# Tuning an antibody against a phage tail assembly protein

The target is a phage tail assembly protein from Hyphomicrobiales: MNNTVTVPLQRPIEDADGKTIVALTFREADLGDLIAGDHFKGETARAAAILASMAGIPFPIMKKVKAIDMAAILDQAGPLMGNAPTSTTGET

The starting antibody Fv, with heavy (H:) and light (L:) chains each numbered sequentially: VH: EVQLVESGAEVKKPGASVKVSCKASGYTFTDYFMHWVRQAPGQRLEWMGWIDPKNGNTKYSQKFQDRVTITRDTSASTAYMELSSLRSEDTAIYYCARGNFDVSQPGVIESPGTLAYWGQGTLVTVSS VL: QSALTQPASVSGSPGQSITISCTGTSSDGGGLKLVSWFQQHPGKAPKLMLYDVSNRPSGVSSRFSGSKSGNTASLTISGLQAEDEADYYCSSYAGGFTYVFGGGTKLTVL

Here is the predicted structure of the unmutated complex.
Amino acid sequence: MNNTVTVPLQRPIEDADGKTIVALTFREADLGDLIAGDHFKGETARAAAILASMAGIPFPIMKKVKAIDMAAILDQAGPLMGNAPTSTTGET
Amino acid sequence: EVQLVESGAEVKKPGASVKVSCKASGYTFTDYFMHWVRQAPGQRLEWMGWIDPKNGNTKYSQKFQDRVTITRDTSASTAYMELSSLRSEDTAIYYCARGNFDVSQPGVIESPGTLAYWGQGTLVTVSS
Amino acid sequence: QSALTQPASVSGSPGQSITISCTGTSSDGGGLKLVSWFQQHPGKAPKLMLYDVSNRPSGVSSRFSGSKSGNTASLTISGLQAEDEADYYCSSYAGGFTYVFGGGTKLTVL
């Protein structure tokens, strides 16, 4: 059973061909997805690289995601990366 | 054939709540978002919210967020919209409508799709 | 004001062409996005006629066409027929799988 999460973008972005991207669907991360983050330093860049791999999109496209939508993606797709859901006491 | 069948008309008093159901058939219920849209007599269509049936995530219109709750029962392929603290201005036809974009696979979604499939509508009358 | 503006009514005779406009407001700095058009006969649910400005779903007559220029979208119905008499609503995409609808236009076929 595929465990996926779809996050509609409040601020749509454009791909390299000029097509509008209105949402991203993320698969549950596998080890290959987590390894995509190994090429990056800094917590934000690593998370973005892992998420891009989970959505099957190029990192440059993921970099266009606006901050409000990145927060929503981390909150909703974070558990698929192996992270706990967002809480008031911090991340686990 | 995609079909959305809503529950029957309701008459309610101010202050009560109503829960409208929308049973889906002809497709995999968890693969598409479900929307609720209402229409008061002589007025425009008004988007109320959506639910992702796969996980129960919702988004509500700012106008309704304090009073609306959208839920689903995946084993029954049914979505629900509950509106509380009813007022006379809530008298309207309430529609469920399916989003048109399959969200079962990882990837980009390049169109929000369209609301191509609608329930028959549920009239909710709020009167004293 | 984030409402879409449509004329309250339009009319035409059988065989003529008519155009219904849909104009966005400048709230959020955005114009019309991914405009759809819905036809609604009395007592019926809305029917999708056009999406993404000009695309017709399967089964919708080619007499229905759409365009957009700047902050105004247009629905054009050619070869007007009695069954075209209905209310017509435009919608604009507002992000996050949310939608804003116009106030509707009553089309009368005389």

All structures and outcomes here are computed predictions, not laboratory measurements.

## H:I109Y + H:E110L

Does CDR-H3 benefit from tyrosine and leucine? H:Ile109 grips target Val22 and Ala23 through packing and backbone hydrogen bonds, while H:Glu110 lies against target Lys19, near the like-charged Asp15.

Computed binding goes down. The tyrosine keeps the backbone bonds and reaches target Thr6 and Thr25, and the leucine adds Ile21, but H:Lys59 loses its hydrogen bond to target Gln10. The extra packing apparently fails to compensate.

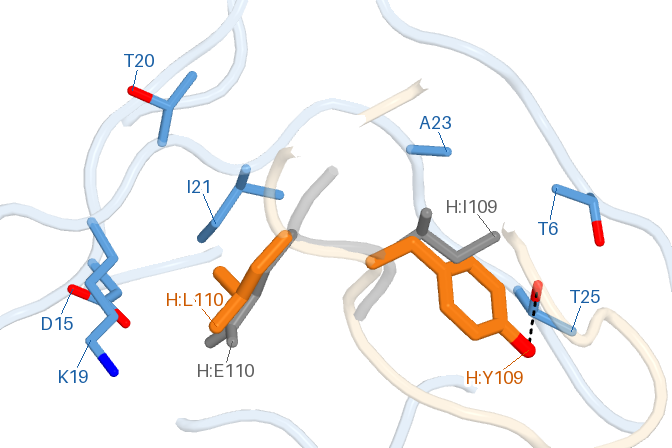
H:I109Y + H:E110L, with old side chains gray, new ones orange, and target residues including Lys19, Ala23 and Thr25 blue. Here and below, any dashes link polar atoms that lie close in one sampled model; a bond that most other predictions lack is treated as absent in the text.

## H:N55L + L:G96R

H:Asn55 grazes target Val5, and L:Gly96 bonds to the backbone of target Leu9. Can they become leucine and arginine?

This design ranks far lower than the start. No reliable bound structure emerges, so contacts cannot explain why.

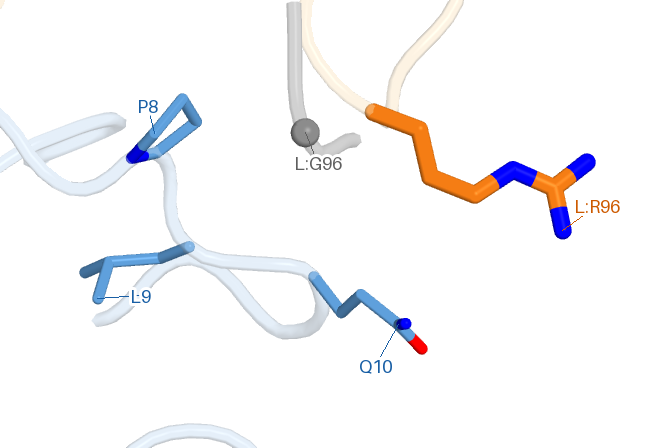
L:G96R beside target Pro8, Leu9 and Gln10.

## H:V103T + H:T114G

What if H:Val103, which rests on target Thr6, becomes threonine, and H:Thr114, which has no lasting contact, becomes glycine?

The modelled interaction gets stronger, and both substitutions carry forward. H:Thr103 keeps the packing and adds a backbone hydrogen bond to target Thr4, although the bonds from H:Lys54 to target Thr4 and L:Ala94 to target Gln10 disappear. A polar residue with valine's shape may suit this threonine-rich strand, but the glycine could also contribute.

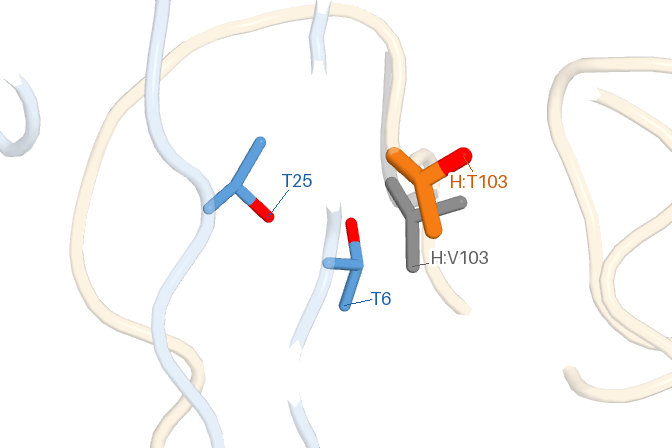
H:V103T with target Thr6 and Thr25.

## H:F33M + H:P106D

H:Phe33 covers target Thr6 and Pro8, while H:Pro106 now leans on target Arg27 and Ala55. Can methionine and aspartate stand in for these rings?

Computed binding falls far below the best design so far, with no dependable pose. Losing a flat packing surface or the proline's stiffness might be responsible.

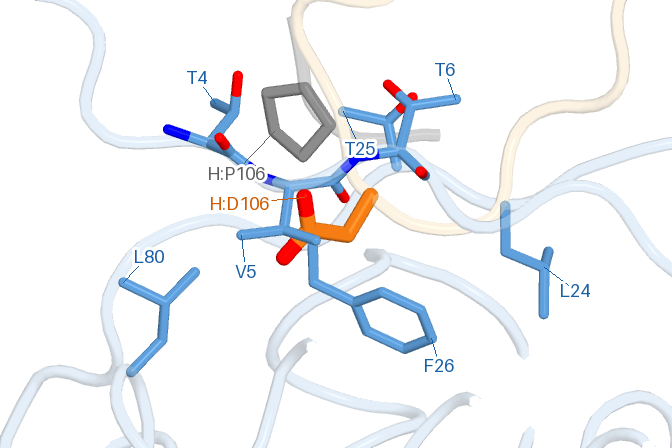
H:P106D laid onto the earlier design's pose, near target Thr4, Thr25 and Phe26.

## H:D52N + H:G107V

H:Asp52 only brushes target Thr6, whereas H:Gly107 bonds to the backbones of target Thr25 and Ala55. How do asparagine and valine fare?

They are predicted to destabilize the complex greatly. H:Asn52 makes no steady contact, and H:Val107 trades the glycine's bonds for packing on target Ile21. H:Gln105 and H:Pro106 bond to target Thr25 instead, suggesting that the added bulk shifts the loop along the strand.

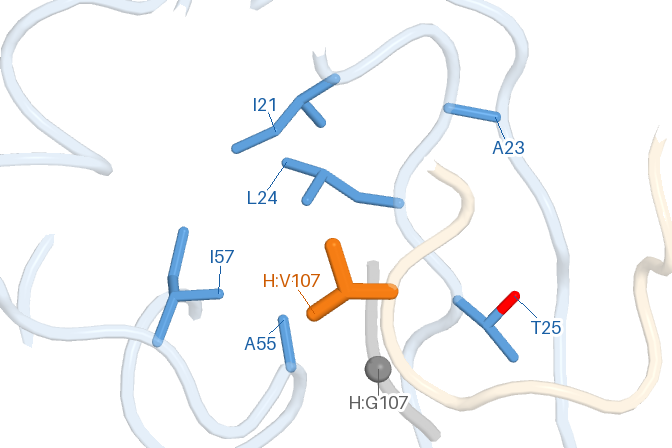
H:G107V among target Ile21, Thr25 and Ala55.

## H:N55T + H:G107T

What about threonine for both H:Asn55, at the fringe of target Val5, and H:Gly107, which bridges target Thr25 and Ala55?

The design ranks lower. H:Thr55 stays peripheral, and H:Thr107 holds target Thr25 but releases Ala55, even as H:Lys54 and L:Ala94 regain their bonds. Reaching both strand and helix may require glycine's small size.

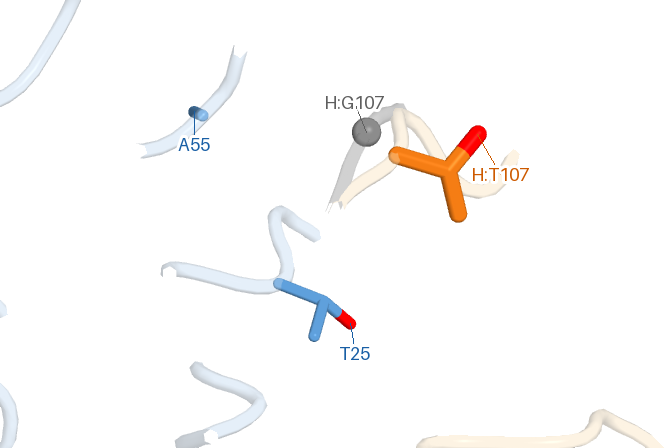
H:G107T with target Thr25 and Ala55.

## H:W50F + H:D52W

Can CDR-H2's tryptophan change places, leaving phenylalanine behind? H:Trp50 sits against target Pro8, and H:Asp52 skims target Thr6.

The modelled interaction gets much weaker. H:Trp52 packs against target Val5 and Thr6, but H:Phe50 loses Pro8. Proline often nestles against broad aromatic faces, and the new packing may be a poor replacement.

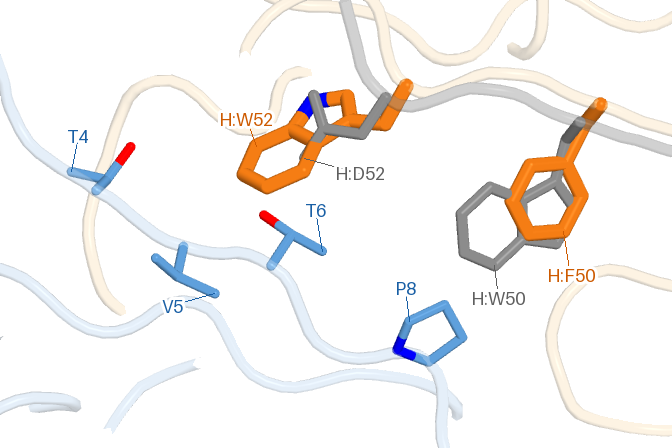
H:W50F + H:D52W along target Val5, Thr6 and Pro8.

## H:S104K + H:E110D

H:Ser104 scarcely reaches target Asn2 and Thr4, and H:Glu110 rests on target Lys19. What happens with a long lysine and a shorter acid?

The pair is expected to hurt badly. The antibody cannot be placed with confidence, leaving the cause unclear.

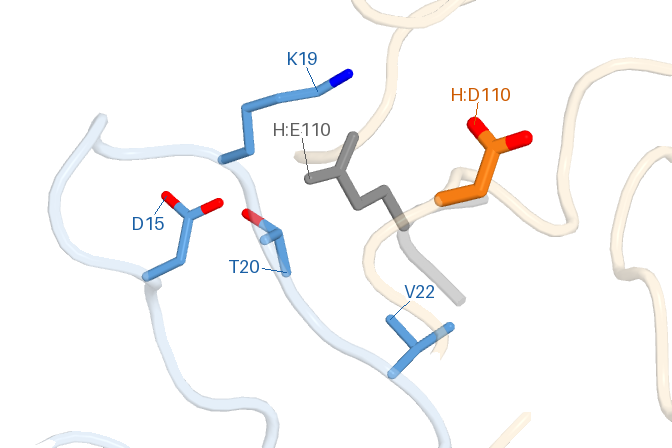
H:E110D near target Asp15, Lys19 and Thr20.

## H:S104K + L:G29D

Does lysine at the lightly engaged H:Ser104 behave differently alongside aspartate at L:Gly29, which has no steady target contact?

Computed binding is about level with the best design so far, and neither substitution is kept. H:Lys104 meets target Asn2, while L:Asp29 stays unengaged. The lysine seems tolerable, casting suspicion on H:E110D in the previous design.

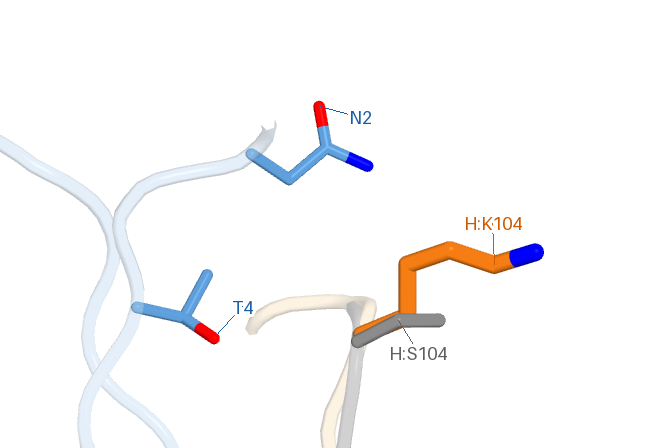
H:S104K beside target Asn2 and Thr4.

## H:F101Y + H:P112G

H:Phe101 lightly touches target Thr6, and H:Pro112 presses on target Val22. What comes of adding a hydroxyl to one and making the other glycine?

The pair is predicted to stabilize the complex and joins the best design so far. H:Tyr101 takes over target Val22 as H:Gly112 lets go. H:Ser111 gains a backbone bond with target Thr20, L:Tyr93 reaches target Pro12, and L:Ala94 bonds to target Gln10 again, while bonds from H:Asn57 to target Gln76 and H:Thr103 to target Thr4 are lost. A more flexible loop may follow the strand further, though neither substitution is tested alone.

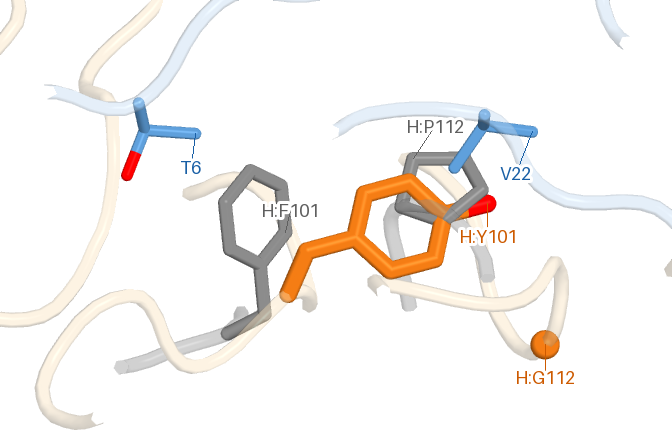
H:F101Y + H:P112G with target Thr6 and Val22.

## H:D52S + L:G96R

Can serine replace H:Asp52, at the edge of target Thr6, while arginine replaces L:Gly96, the backbone partner of target Leu9?

Computed binding drops sharply. The arginine retains that bond and adds packing on target Pro8 and Gln10, but H:Lys59 loses its bond to Gln10, and the serine has no steady contact. Arginine may crowd the site, or H:Asp52 may help shape its own loop.

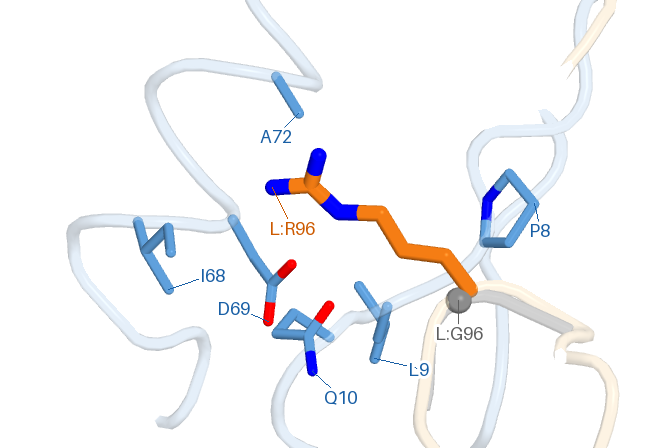
L:G96R with target residues including Pro8, Leu9 and Gln10.

## H:I109F + L:L34T

H:Ile109 lies across target Val22 and Ala23, and L:Leu34 contacts target Thr20. Do phenylalanine and threonine suit these spots?

The result ranks far lower. H:Phe109 preserves the backbone bonds, but both it and H:Tyr101 stop packing on target Val22. L:Thr34 leaves target Thr20, although L:Lys33 moves in and also forms a salt bridge with target Glu14. Poorer hydrophobic cover of target Val22 is a plausible cost.

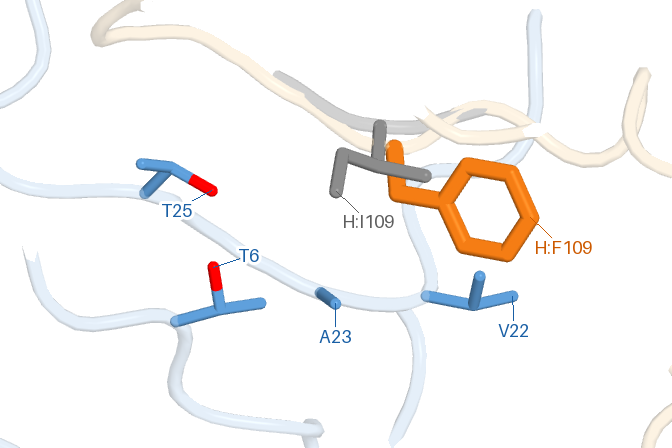
H:I109F near target Thr6, Val22 and Ala23.

## H:E110D + H:G112D

What does aspartate do in place of both H:Glu110, against target Lys19, and the unengaged H:Gly112?

The modelled interaction weakens. H:Asp110 forms a salt bridge with target Lys19, but H:Asp112 finds no partner and H:Pro106 slips off target Ala55. Extra charge near target Asp15, or lost flexibility, may outweigh the bridge.

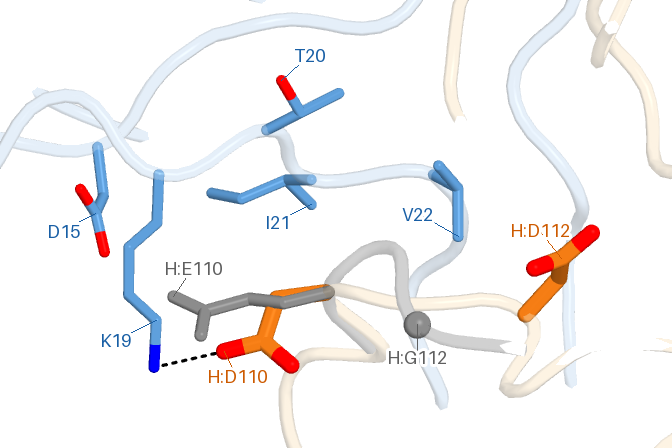
H:E110D + H:G112D beside target Asp15, Lys19 and Val22.

## H:P106D + H:E110H

H:Pro106 packs against target Arg27 and Ala55, and H:Glu110 sits near target Asp15. Is it useful to put an acid at the first site and histidine at the second?

Computed binding goes down steeply. The histidine hydrogen-bonds to target Asp15 and lies along Lys19 to Ile21, but H:Asp106 loses target Arg27 and only grazes Ala55 and Gly56. Both designs with H:P106D fare poorly, which hints that the proline matters.

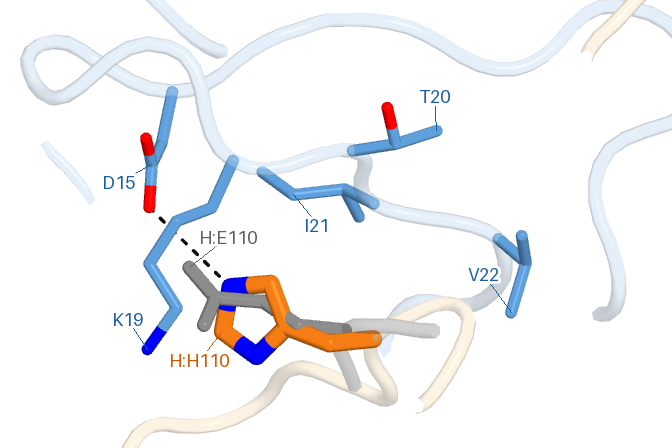
H:E110H among target Asp15, Lys19, Thr20 and Ile21.

## L:L34M + L:Y93H

L:Leu34 touches target Thr20, and L:Tyr93 spans target Pro12 and Val22. How do methionine and histidine compare?

The predicted ranking hardly moves, and the pair is not kept. Methionine adds target Val22, while histidine keeps Val22 but loses Pro12, so gains and losses may cancel.

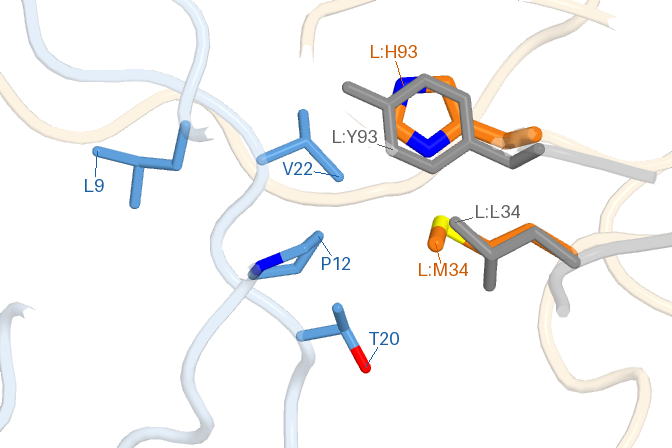
L:L34M + L:Y93H with target Pro12, Thr20 and Val22.

## What the target wants

The best design overall carries H:F101Y + H:V103T + H:P112G + H:T114G and ranks far above the start: VH: EVQLVESGAEVKKPGASVKVSCKASGYTFTDYFMHWVRQAPGQRLEWMGWIDPKNGNTKYSQKFQDRVTITRDTSASTAYMELSSLRSEDTAIYYCARGNYDTSQPGVIESGGGLAYWGQGTLVTVSS VL: QSALTQPASVSGSPGQSITISCTGTSSDGGGLKLVSWFQQHPGKAPKLMLYDVSNRPSGVSSRFSGSKSGNTASLTISGLQAEDEADYYCSSYAGGFTYVFGGGTKLTVL

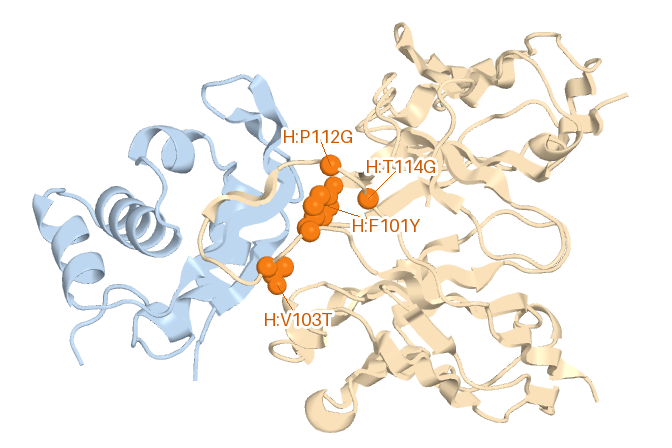
The final complex, with the target pale blue, the binder pale orange and the substituted side chains as orange spheres.

The predictions favor a CDR-H3 that pairs with the target's Thr20 to Thr25 strand through the backbones of H:Gly107, H:Ile109 and H:Ser111. They prefer rigid H:Pro106, tiny H:Gly107 and aliphatic H:Ile109, along with polar H:Thr103, aromatic H:Tyr101 and the glycines that accompany those two.

Aromatic packing surrounds this pairing: H:Phe33, H:Trp50 and L:Phe97 on target Pro8, and H:Tyr101, L:Tyr93 and L:Phe97 on target Val22.

Because substitutions come in pairs, individual blame is uncertain. Still, the predictions argue against enlarging H:Gly107 or L:Gly96, making H:Ile109 aromatic, or replacing H:Asp52, H:Pro106 or H:Glu110, even when the change offers a new hydrogen bond or salt bridge.